A Minibinder for a Daphnia Copia-like Domain

The starting design was a 69-residue minibinder whose two helices lay against a largely helical face of its target, a retrotransposon Copia-like N-terminal domain-containing protein from Daphnia. All structures and binding effects here were computed, and none was measured.

Target: MATSPLKDVGHLTKFDGTNFTRWQQGLMLILEQHELLPIINGTEVKPSEIITDNTVKNAKAISNWCRKDCTVRNYIYATITDELRDTLCTSTLAADMYQRVRNQQLSLR

Starting design: MISEKVKKRYRTIKQPLTLFDDFLKYYFEGKENGELTEEDEEEAKEFLRFFIRMLKKNLKKLIKEIKEE

Here is the predicted structure of the unmutated complex.
Amino acid sequence: MATSPLKDVGHLTKFDGTNFTRWQQGLMLILEQHELLPIINGTEVKPSEIITDNTVKNAKAISNWCRKDCTVRNYIYATITDELRDTLCTSTLAADMYQRVRNQQLSLR
Amino acid sequence: MISEKVKKRYRTIKQPLTLFDDFLKYYFEGKENGELTEEDEEEAKEFLRFFIRMLKKNLKKLIKEIKEE
Repeated sequence: MATSPLKDVGHLTKFDGTNFTRWQQGLMLILEQHELLPIINGTEVKPSEIITDNTVKNAKAISNWCRKDCTVRNYIYATITDELRDTLCTSTLAADMYQRVRNQQLSLR
Repeated sequence: MISEKVKKRYRTIKQPLTLFDDFLKYYFEGKENGELTEEDEEEAKEFLRFFIRMLKKNLKKLIKEIKEE
């Protein structure tokens, strides 16, 4: 039985403001194993539209990227506590959402 | 009068719905485009189960907070 990324991240201890390093290490390992790490570290960016004759020629590539990004956003949301979810402003970018979590742990010190 | 506590709890419910709407949009786009693997289909089922659990939990909290008004 193949292990889904959501089940893998579900085994992580949720980030509660005090365990950022452990949470980060676990999350990054799982994202790397599923080829999602470039989404969160910013090296795979959303493709720019290529428009020819009023048609977006690379629509599939954009959609595939958006699906990966949405997946990572949901993994971040699934691995933080309800208290932090209440204060987290979600974003349309997984990399931005991750940085908001990282910055919030620095503020909680 | 609806308290700020109840209003904040409602916003907490709305956040996961926005994430779930995005998930469904790109899931169905990927399916239409023939880009989903069998692993992607299984992951989608797990996300659906997760969102249902989260919605139930947040609705229970909202109901409790309304009753406490």

The binder's first helix ran past the target's S63, R67, R73 and Y77. Its second set F47 and F50 against the target's L6, N74, Y75 and A78. Each step was compared with the current lead, initially this design.

Introducing F47→V and F50→T was predicted to lower binding sharply. Both rings had rested on the target, F47 on T71, N74 and Y75, and F50 on Y77 and A78. Their small replacements only grazed it and the binder shifted, suggesting that this patch needed bulk.

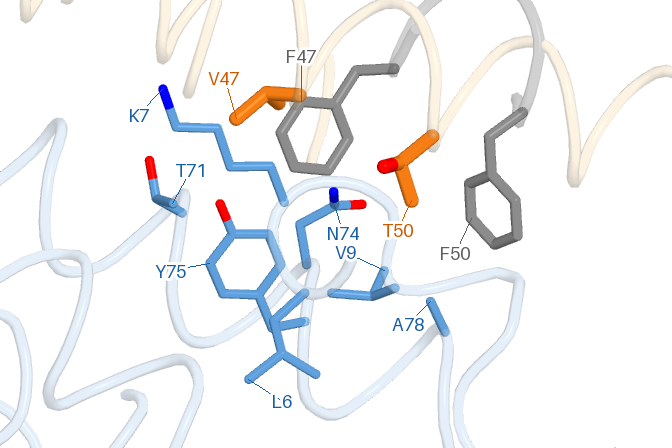
F47→V and F50→T near the target's L6, N74, Y75 and A78, with old side chains gray, new ones orange and target residues blue. These views use one predicted model apiece and draw its polar contacts as dashes; only those that persist from model to model count as bonds in the text.

When the binder underwent E46→D and F47→N, the complex was expected to form less readily. The shorter acid lost a salt bridge to the target's K7, and asparagine left the ring's site for the target's R67. The binder shifted again, and either substitution could have contributed.

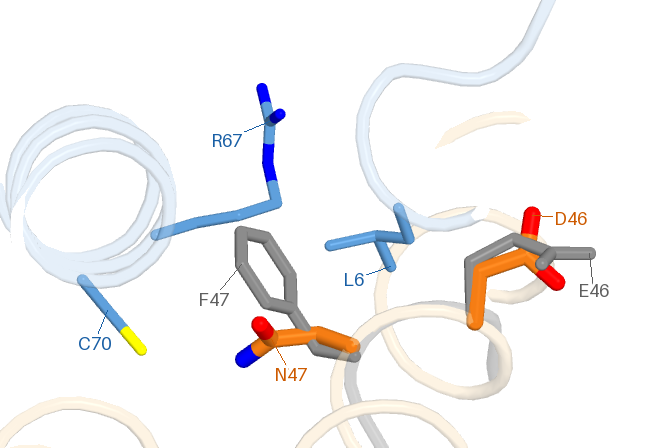
E46→D and F47→N near the target's L6, R67 and C70, with the old binder laid onto the new pose.

The E43→I and R53→K variant was affinity-enhancing in the prediction and became the current lead. Isoleucine gave up glutamate's hydrogen bonds to the target's S4, L6 and Y75 to lean on H34, which the binder's E39 now also engaged. Position 53 made no steady contact either way, so isoleucine was the likelier cause, though untested alone.

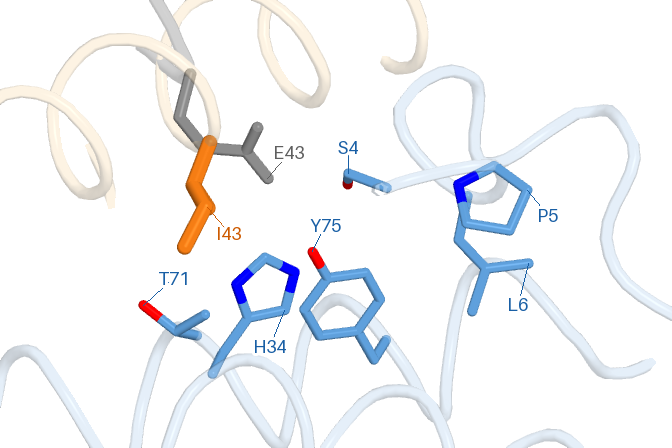
E43→I near the target's S4, L6, H34 and Y75.

With E39→D and F51→Q, the binder was expected to bind about as before, and the lead stayed. Aspartate kept the hydrogen bond to the target's H34, while glutamine only brushed N74, where the ring had rested. Apparently this phenylalanine was dispensable.

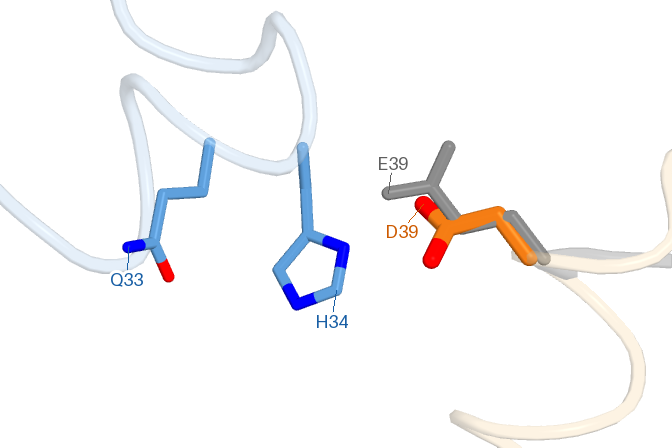
E39→D beside the target's Q33 and H34.

Introducing D21→S and E46→D left predicted binding intact and was not kept. Position 21 had no lasting contact. Aspartate 46 lost hydrogen bonds to the target's Y75 and D8 and sat near D8's like charge, but still held the backbone of V9.

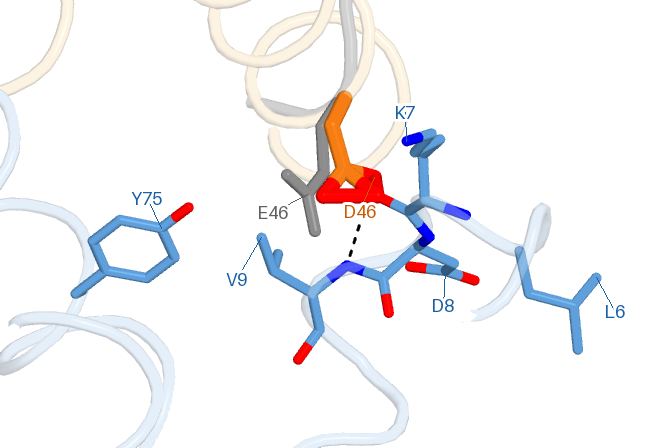
E46→D near the target's D8, V9 and Y75.

When the binder underwent L36→F and F47→N, the modelled complex formed far less readily and took a different pose. Residue 36 moved from the target's R67 to K60. Residue 47 abandoned the target's V9, N74 and Y75 for R67 and T71, again suggesting that the ring anchored the second helix.

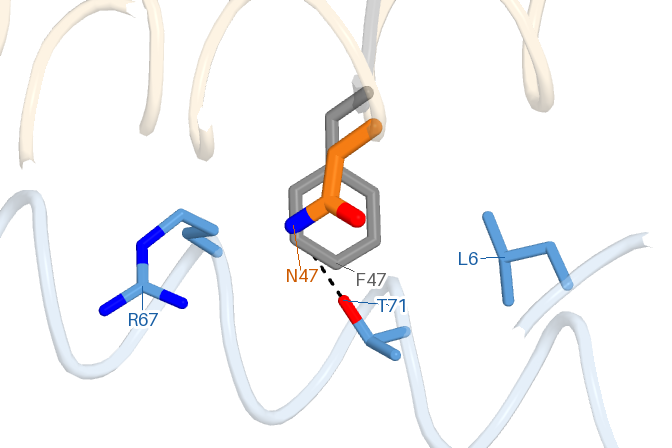
F47→N near the target's L6, R67 and T71, with the old binder laid onto the new pose.

For the binder in complex, Q15→F with M54→D was computed to enhance affinity, and both were carried forward. Glutamine had hydrogen-bonded to the target's backbone, whereas phenylalanine nestled among its Y77, R85, L88 and C89. Aspartate kept methionine's contact with the target's Y77, adding a hydrogen bond to it and a salt bridge to R85. Buried nonpolar surface and paired charges may both have helped.

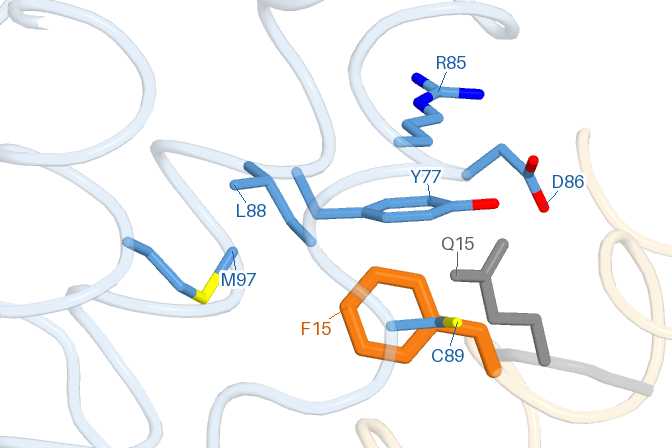
Q15→F among the target's Y77, R85, L88 and C89.

With E29→T and G30→Y, the binder was predicted to bind far less avidly. Threonine lost glutamate's hydrogen bond to the target's S63. Tyrosine reached the target's N64 and R67, but the binder's E35 stopped resting against N64. Perhaps the ring crowded a space suited to glycine.

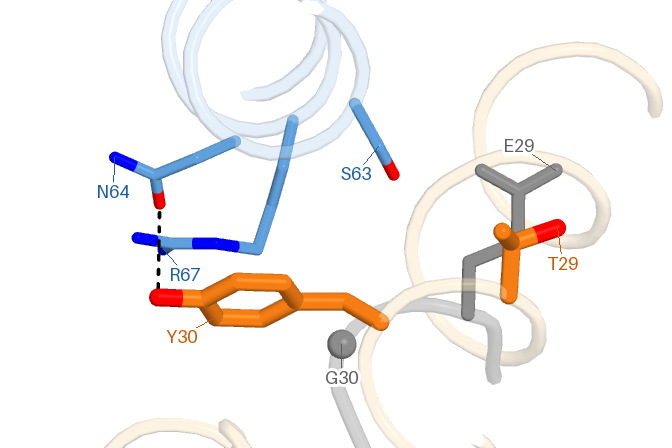
E29→T and G30→Y beside the target's S63, N64 and R67.

Introducing F23→L and Y27→S lowered predicted binding. Phenylalanine had covered the target's C70 and T71, while leucine reached only C70. Residue 27 merely skimmed the target's R67 before and after. Lost coverage was a plausible cause, but the substitutions were not separated.

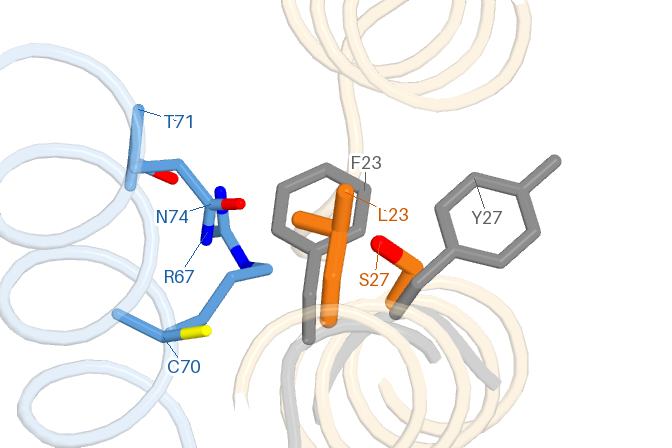
F23→L and Y27→S near the target's R67, C70 and T71.

When the binder underwent P16→G and F23→M, the complex was expected to form more readily, and this became the current lead. Glycine surrendered most of proline's contact with the target's Y77, while flexible methionine spanned C70 and N74. The binder's R11, T12 and F15 gained contacts with the target's C89, R85 and M97, respectively. Removing proline may have let the helix settle, though neither substitution earned sole credit.

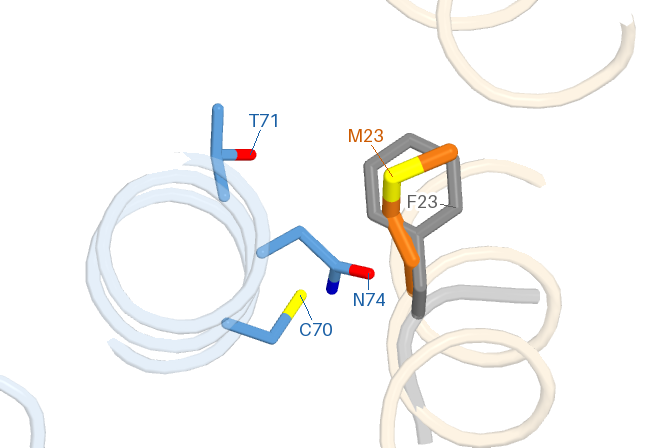
F23→M near the target's C70, T71 and N74.

The D40→N and I43→L variant was affinity-reducing in the model. Residue 40 stayed at the fringe of the target's R67 but lost its complementary charge. Leucine lay against the target's Y75 instead of H34, so side-chain shape may have mattered as well as hydrophobicity.

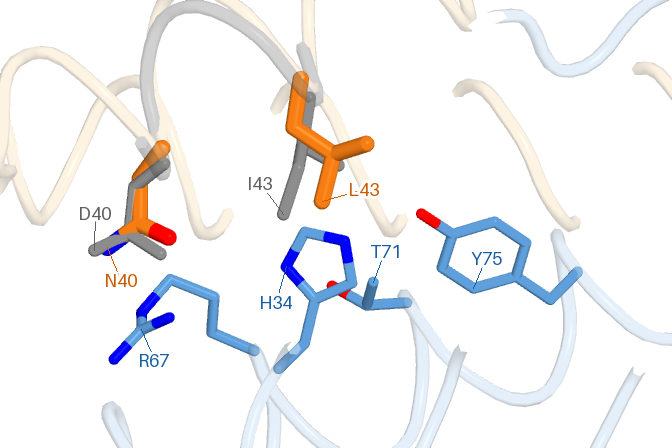
D40→N and I43→L near the target's H34, R67 and Y75.

With T12→H and Y26→H, the binder was expected to bind less avidly. Histidine 12 added a hydrogen bond to the target's R85 and contact with D82, and histidine 26 kept tyrosine's partners, the target's C66, R67 and C70. The binder's R11 left the target's C89, but the contacts offered little explanation.

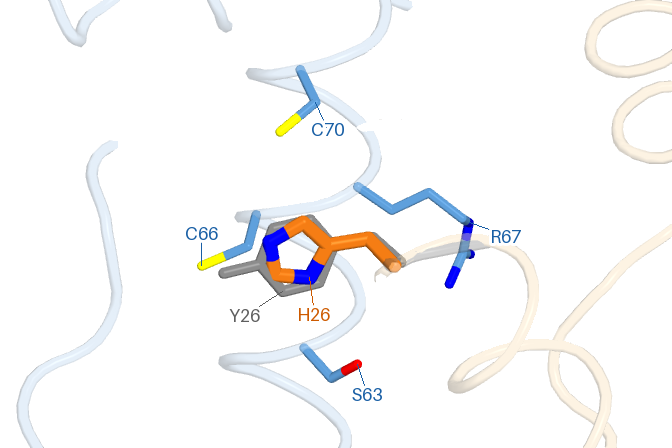
Y26→H against the target's C66, R67 and C70.

Introducing N33→L and E35→F left computed binding about the same, and the lead stood. Leucine drew back from the target's K60. Phenylalanine traded a salt bridge to the target's K60 and a hydrogen bond to N64 for nonpolar contact with both and with S63, apparently an even exchange.

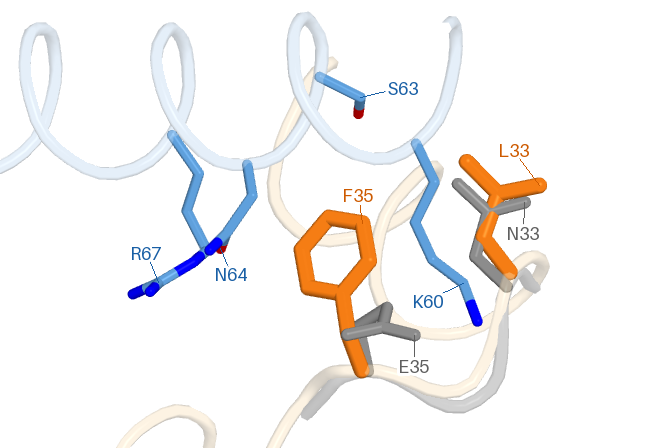
N33→L and E35→F near the target's K60, S63 and N64.

When the binder underwent F15→Y and L19→I, the modelled complex formed about as readily, and neither was retained. Tyrosine kept most of the ring's partners, losing the target's R85 but hydrogen-bonding to the backbone of L88 and S91. Isoleucine, like leucine, lay along the target's R73 and Y77.

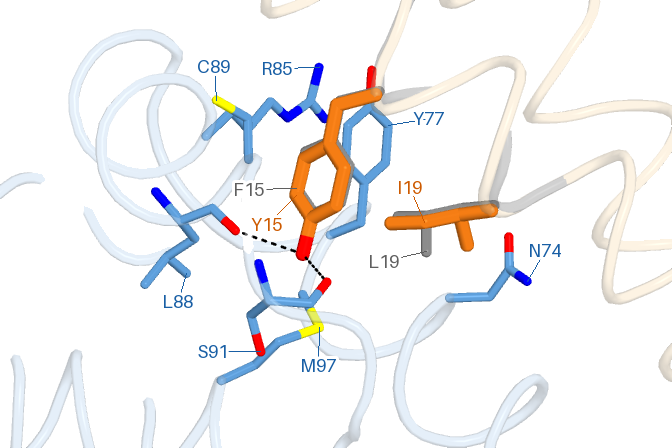
F15→Y and L19→I near the target's N74, Y77, L88 and S91.

The L19→R and K61→R variant was predicted to be affinity-neutral and was set aside. Arginine 19 still lay along the target's R73 and Y77, its hydrogen bond to N74 perhaps offsetting repulsion from R73. Arginine 61 preserved lysine's salt bridge to the target's D82.

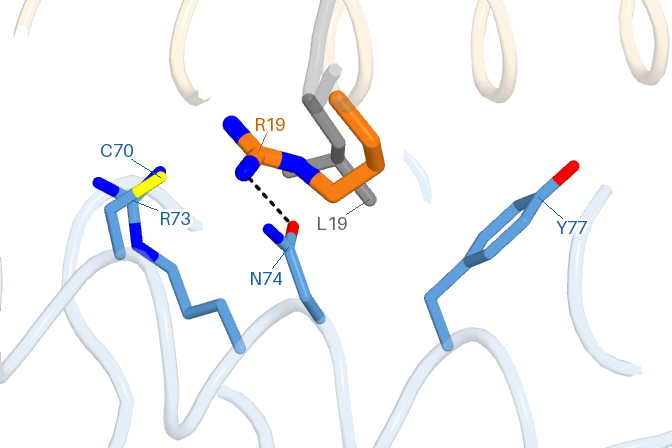
L19→R beside the target's R73, N74 and Y77.

With E46→D and K61→R, the binder was expected to bind much as before, leaving the lead unchanged. Aspartate stayed near the target's acidic D8 and gained a hydrogen bond to the V9 backbone, while arginine again paired with D82. Both substitutions conserved charge.

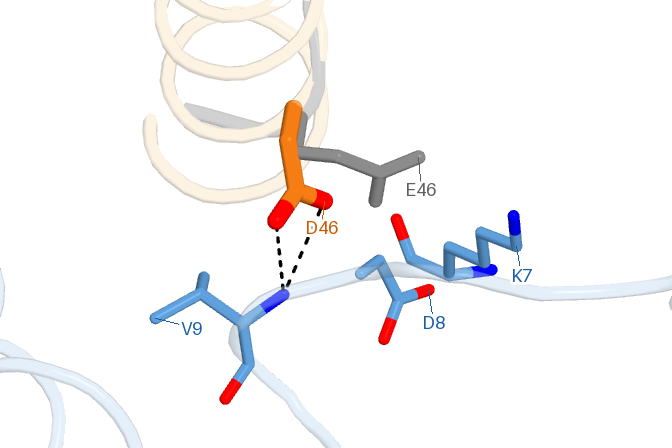
E46→D near the target's K7, D8 and V9.

The best design overall carried Q15→F, P16→G, F23→M, E43→I, R53→K and M54→D. It was predicted to bind far better than the start, through a confidently modelled interface.

Final design: MISEKVKKRYRTIKFGLTLFDDMLKYYFEGKENGELTEEDEEIAKEFLRFFIKDLKKNLKKLIKEIKEE

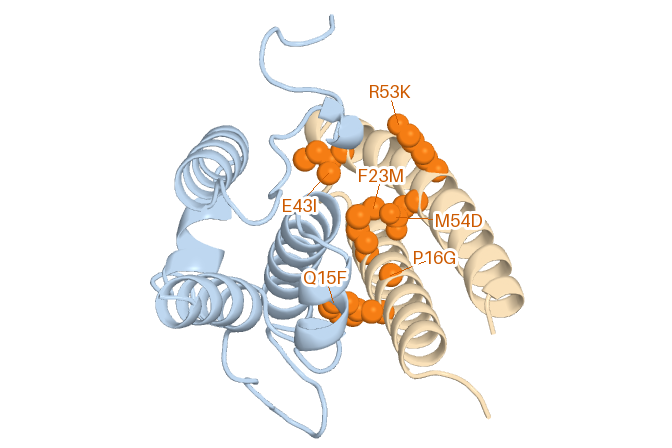
The whole final complex, with the target pale blue, the binder pale orange and side chains that differ from the start as orange spheres.

So what did this target want? The predictions favored aromatic rings at binder positions 47 and 50, over the target's V9, N74, Y75 and A78, and another at 15, among its Y77, L88, C89 and M97. They favored methionine at 23, together with glycine at 16, and tyrosine at 26 along the target's C66 to C70. Isoleucine at 43 suited the target's H34. Around these sat polar partners: an acid at 54 for the target's R85, a base at 61 for D82, and glutamate at 29 for S63. Binder positions 19, 35, 46 and 51 tolerated change.

Since substitutions came in pairs, the warnings remained inferences. The predictions argued most strongly against small side chains at 47, and against shortening 29 while enlarging 30. They also disfavored the pairs that put leucine at 23 or 43, or histidine at 12 and 26.